Designing a minibinder against YhhL

This site on YhhL, an uncharacterized Escherichia coli protein, is mostly helical and greasy, with few polar groups among its leucines, methionines and phenylalanines. A binder has to match that surface by shape while finding partners for any polar atoms it buries. All structures and binding outcomes here are computed predictions, not laboratory measurements.

Target: MLINIGRLLMLCVWGFLILNLVHPFPRPLNIFVNVALIFTVLMHGMQLALLKSTLPKDGPQMTTAEKVRIFLFGVFELLAWQKKFKVKK

Starting binder, 88 residues with two helices facing the target: SKKELVKFAKKFAKGAKKFIPDFAKNLSKYAKEVDAEEAAQGGPSPEILHTKGVIEMLNIILPIGELEFFAPQELLKEVDAQAEAESN

Predicted structure:
């Protein structure tokens, strides 16, 4: 439940950030939003790369859908990923 | 390679640790300038209300960014430990 609320929140954040790319806010607001977009992209990309690097070479690899979810939802998807593997043990 | 990923991730985390407070400080400074402009003109205008709305959205995004900063730190420690084990 909380993870799904976080996913929805992150989708709203992406919508807000992308809106500024399509129709920029007046200066300096557009700069603040552009910086937030760059940071979000870099942070989510790094989270995906780090998560991928923890997987064993001989085990199942991440699907495209799993990669997209990690990139879109960031920390909220990392939490879901951790619960999934902890329960499976 | 895991060592190159760890090196990049540590540099990014160091920058982010400084960046998030600086962003919050600059946003707060701009919000005070907008409040002063509102007072000087004798009340809100449609442009000021729109600007305040965008500022509020950014203030909601800030705590999300702080949360996203801490989660990668634990994952980075795990990858760093794996890279060290593979080097030995």
């Amino acid at each position: 439940m909380l993870i799904n609320i976080g996913r929805l929140l992150m989708l709203c954040v992406w919508g807000f950030l992308i809106l500024n790319l399509v129709h920029p806010f007046p200066r300096p607001l557009n700069i603040f939003v552009n910086v937030a977009l760059i940071f979000t992209v870099l942070m989510h990309g790094m989270q995906l790369a780090l998560l991928k690097s923890t997987l064993p070479k001989d085990g199942p690899q991440m699907t495209t859908a799993e990669k997209v979810r990690i990139f879109l939802f960031g920390v909220f998807e990392l939490l879901a990923w951790q619960k999934k593997f902890k329960v499976k043990k | 390679s895991k060592k190159e990923l760890v090196k990049f991730a540590k540099k990014f985390a160091k920058g982010a640790k400084k960046f998030i407070p600086d962003f919050a400080k600059n946003l707060s400074k701009y919000a005070k300038e907008v409040d002063a402009e509102e007072a000087a003109q004798g009340g809100p205008s449609p442009e000021i209300l729109h600007t305040k709305g965008v500022i509020e959205m950014l203030n909601i995004i800030l705590p999300i960014g702080e949360l996203e900063f801490f989660a990668p730190q634990e994952l980075l420690k795990e990858v760093d430990a794996q890279a060290e084990a593979e080097s030995n």

The first mutant is F19W+M57T+I64L+G65K. Binder Phe19 lies against target Val35 and Phe39, Met57 against Phe16 and Ile64 against Leu9, while Gly65 grazes Phe39. With these substitutions present, the predicted hold on the target stays about the same. Trp19 and Thr57 keep the old partners, Leu64 adds target Met10 and Phe76, and Lys65 hydrogen-bonds to Thr40. Losses elsewhere, including a bond from binder Glu68 to target Gln47, may offset the gains. The starting design remains the incumbent.

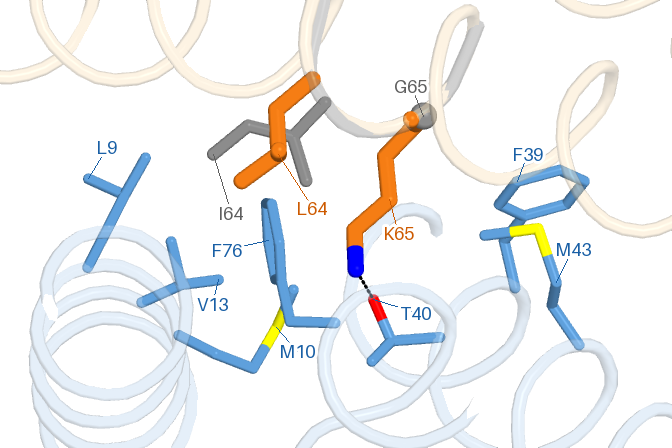
I64L+G65K near target Leu9, Met10, Thr40 and Phe76, with old side chains gray, new ones orange and target residues blue. These views use one predicted model apiece and draw its polar contacts as dashes; the text counts only contacts that most of the models share.

F69M+L75F+E78L+V79Y alters the second helix, where binder Phe69 brushes target Met43, Leu75 meets Leu50 and Leu51, Glu78 meets Thr54, and Val79 meets Leu50. This mutant's modelled engagement likely remains steady. Phe75 and Tyr79 both reach target Thr54, but binder Leu78 finds no lasting partner. Extra bulk here seems to buy little, and the incumbent stays.

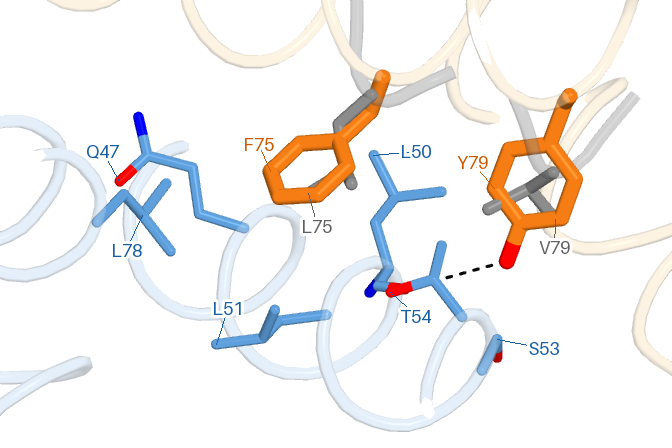
L75F+V79Y beside target Leu50, Leu51, Thr54 and Leu78.

H50F+E68D replaces binder His50, which rests on target Phe25, and Glu68, which hydrogen-bonds to target His44 and Gln47. The computed verdict is slightly improved binding, making this the incumbent. Phe50 adds target Leu29, while the shorter Asp68 keeps those bonds and gains one to the backbone of target Val75. Either change could account for the edge.

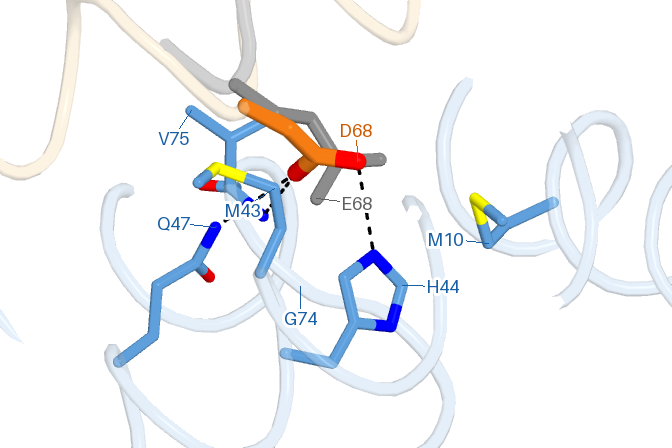
E68D among target His44, Gln47 and Val75.

D68E+P72L restores the longer acid beside target His44 and Gln47 and replaces binder Pro72, which now touches only Gln47. Provided both substitutions are present, the binder's hold is predicted to tighten greatly, and both are carried forward. Leu72 spans target Met43, Met46, Gln47 and Leu50, and Glu68 keeps the His44 bond. Leucine plausibly fills a hydrophobic patch and suits a helix better than proline, though it is not tested alone.

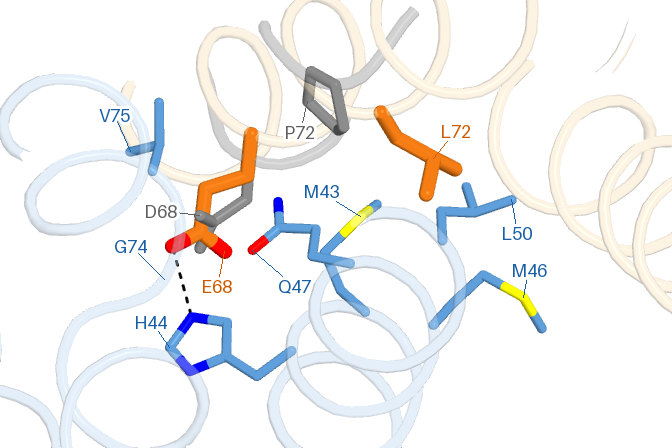
D68E+P72L facing target Met43, His44, Met46, Gln47 and Leu50.

In A9I+F12I+N26W+L58V, the outgoing binder Ala9 and Phe12 share target Met46, while Asn26 and Leu58 share Phe32. Predicted engagement likely stays level, and the incumbent is kept. Ile9 finds no new partner and Trp26 adds target Ile31, but Ile12 loses Met43 and Val58 loses Phe32 and Val33. Gains and losses may cancel.

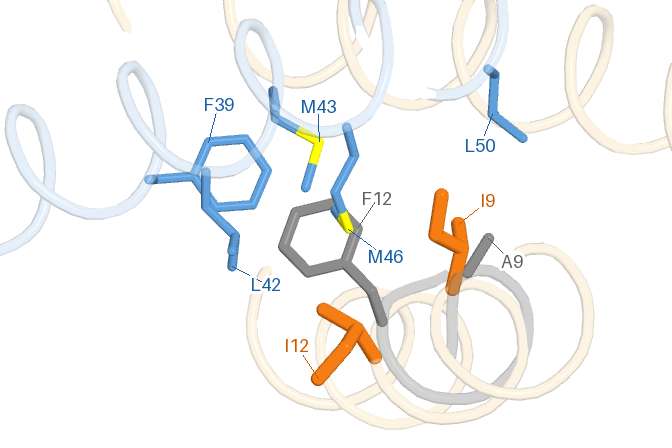
A9I+F12I near target Leu42, Met43, Met46 and Leu50.

E68S+L75S changes binder Glu68, bonded to target His44, and Leu75, set against target Gln47, Leu50, Leu51 and Leu78. The verdict is reduced predicted binding, so the pair is dropped. Ser68 touches only target Met43, and Ser75 bonds to Gln47 but leaves two of the leucines. Serine is probably too short to replace the acid's bond, too polar to replace the leucine's packing, or both.

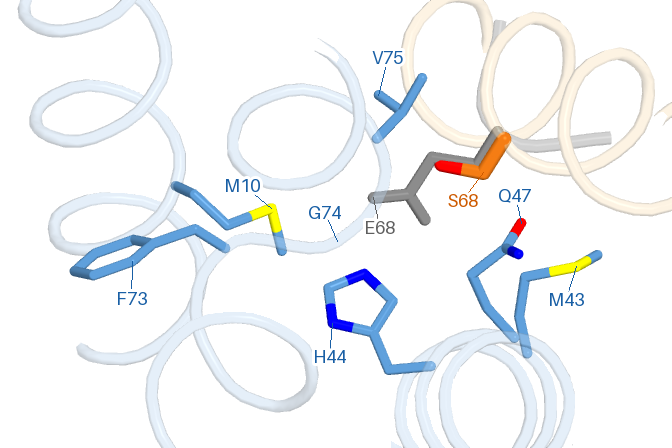
E68S beside target Met43, His44, Gln47 and Val75.

E68I+L72S exchanges the same acid along with binder Leu72, which covers target Met43, Met46, Gln47 and Leu50. With this pair present, the hold is expected to loosen greatly, and the incumbent stands. Ile68 touches target His44 but cannot hydrogen-bond through its side chain, and Ser72 offers only a bond to Gln47. Losing a polar anchor and its neighbouring hydrophobic cover together is the likely cause.

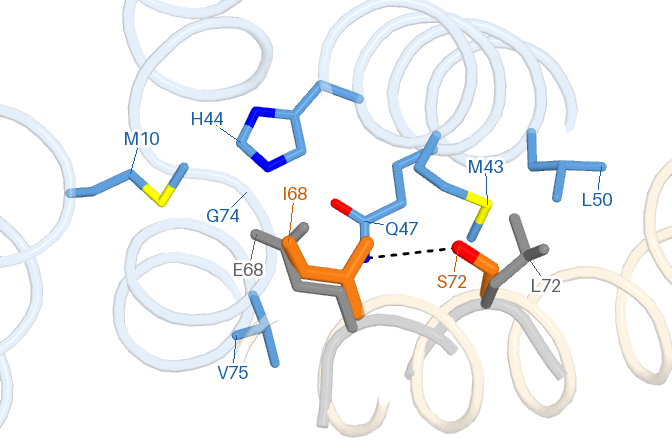
E68I+L72S facing target Met43, His44, Gln47 and Leu50.

A71G+V79A shortens binder Ala71, on target Val75, and Val79, on target Leu50. The mutant's computed engagement likely holds steady, leaving the incumbent in place. Both smaller residues only skim the target, which suggests that these contacts are peripheral, although new polar contacts from binder Glu78 and Gln82 may compensate.

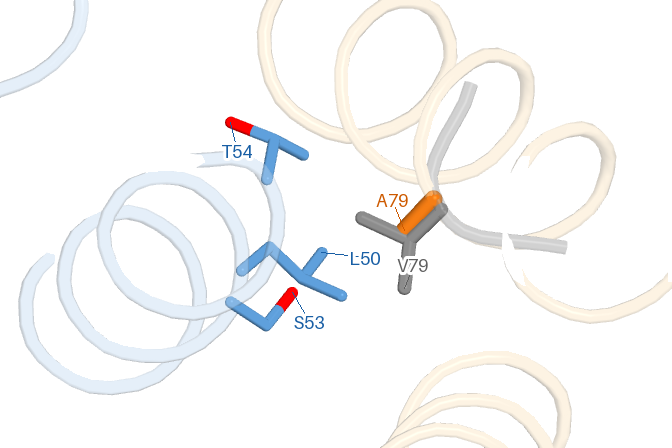
V79A near target Leu50, Ser53 and Thr54.

A9Y+F50S replaces binder Ala9, against target Met46 and Leu50, and Phe50, against target Phe25 and Leu29. The modelled verdict is weaker binding, and neither substitution is kept. Tyr9 reaches nothing new, nearby binder Lys2, Leu5 and Phe8 shed contacts, and Ser50 disengages. Tyrosine may crowd the first helix, or serine may suit its greasy surroundings poorly.

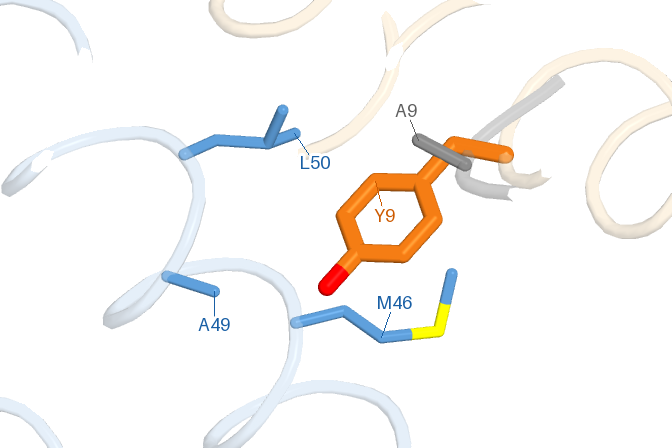
A9Y beside target Met46, Ala49 and Leu50.

L5Y+N26V changes binder Leu5, lying on target Ala49 and Leu50, and Asn26, lying on Phe32. Given these substitutions, the predicted hold loosens, so the incumbent continues. Val26 retains its partner, while Tyr5 trades target Leu50 for a hydrogen bond to Ser53, and binder Lys2 loses its bond to that serine's backbone. The larger ring may unseat this end of the helix, though a cost from valine is also possible.

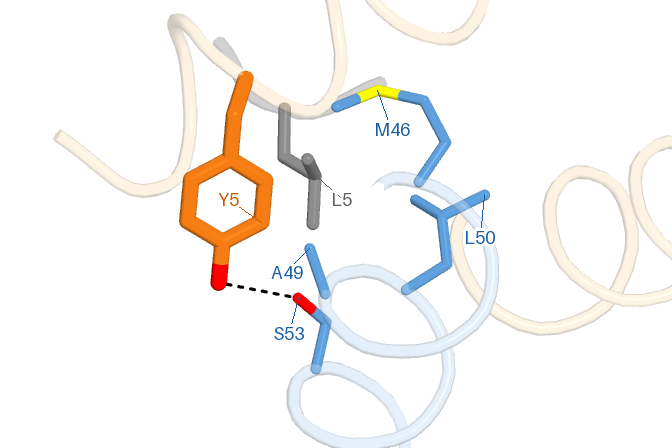
L5Y near target Ala49, Leu50 and Ser53.

F8I+F50L swaps two binder rings, Phe8 on target Met46 and Phe50 on target Phe25 and Leu29. Engagement likely remains steady in the prediction, and the incumbent is unchanged. Ile8 hardly reaches Met46, and the new leucine makes no persistent contact. Neither ring appears essential, so lost contacts at binder position 50 are unlikely to explain the A9Y+F50S result alone.

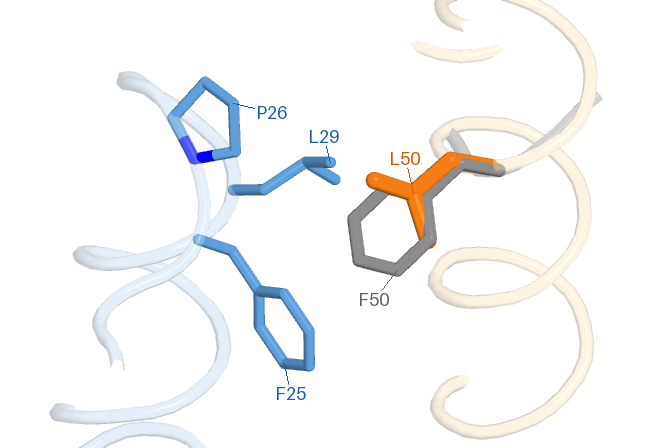
F50L beside target Phe25, Pro26 and Leu29.

E4D+G65A+E68D+L72M alters binder Glu4 and Gly65, neither in regular contact, along with Glu68 at target His44 and Leu72 on the patch around Met46. The verdict is slightly improved predicted binding, and this mutant becomes the incumbent. Asp4 stays free, Ala65 meets target Phe39, Asp68 adds bonds to Gln47 and the Val75 backbone, and Met72 keeps all four of leucine's partners. The added bonds or packing may help, but their contributions cannot be separated.

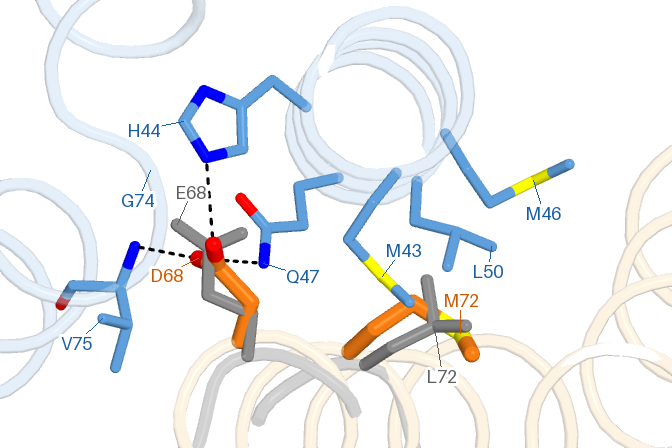
E68D+L72M among target Met43, His44, Met46, Gln47, Leu50 and Val75.

G15A+P21K+D68E+V79A changes binder Gly15 and Pro21, both off the interface, Asp68, bonded to target His44, Gln47 and Val75, and Val79, on target Leu50. With all four present, the hold is expected to stay much the same, so none is adopted. Ala15 and Lys21 remain unengaged, Ala79 makes only glancing contact, and Glu68 keeps every bond except the side-chain one to Gln47. Either acid seems to fit.

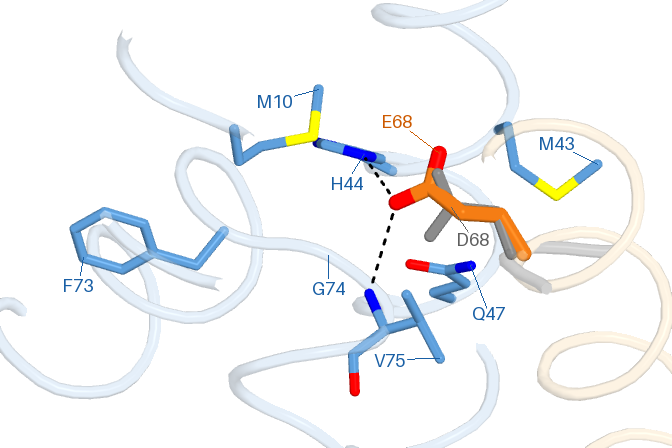
D68E near target His44, Gln47 and Val75.

T51M+M57L replaces binder Thr51, on target Leu29, and Met57, on target Phe16. This mutant's predicted engagement likely stays level, and it is set aside. Each new side chain keeps the old partner, and small gains and losses elsewhere appear to balance.

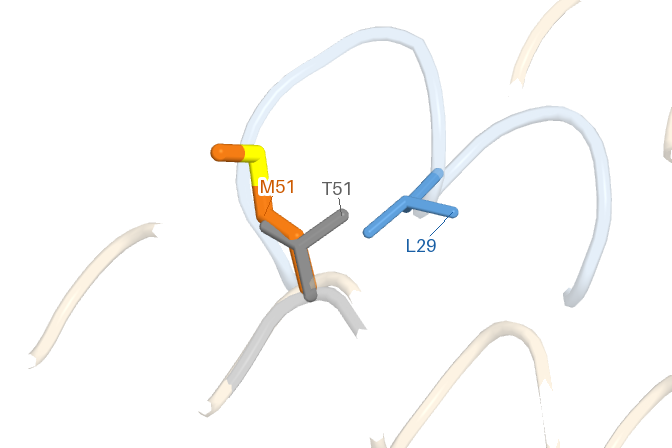
T51M beside target Leu29.

The best design overall is the starting binder with E4D+H50F+G65A+E68D+P72M, and its predicted binding is far better than at the start.

Final binder: SKKDLVKFAKKFAKGAKKFIPDFAKNLSKYAKEVDAEEAAQGGPSPEILFTKGVIEMLNIILPIAELDFFAMQELLKEVDAQAEAESN

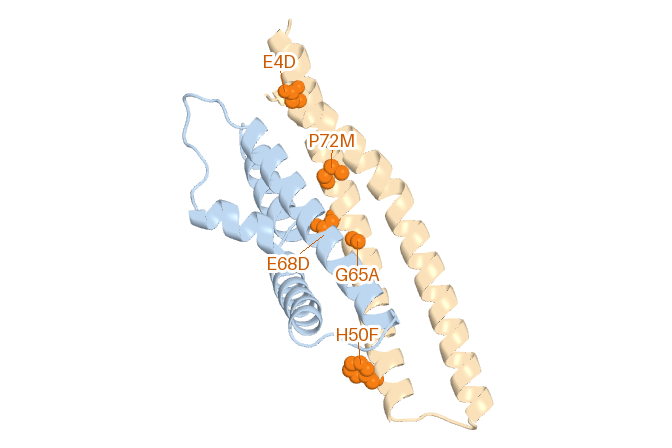
The final complex, with the target pale blue, the binder pale orange and side chains that differ from the start as orange spheres.

The predictions favor a broad hydrophobic face with one acidic anchor. At binder position 72 they favor leucine or methionine, covering target Met43, Met46, Gln47 and Leu50. At position 68 they favor aspartate or glutamate, bonded to target His44 and close to Gln47, and at position 75 a large nonpolar residue such as leucine or phenylalanine. Binder Leu5, Phe12, Phe19, Phe23, Tyr30, Val54, Leu58 and Ile61 extend the face, and several of these tolerate other hydrophobic side chains.

The changes to avoid are serine at binder positions 50, 68, 72 and 75, isoleucine at 68, and tyrosine at 5 or 9, with the caution that each is seen only alongside another substitution. Added bulk or hydrogen bonds at the edges of the interface do not reliably improve predicted binding.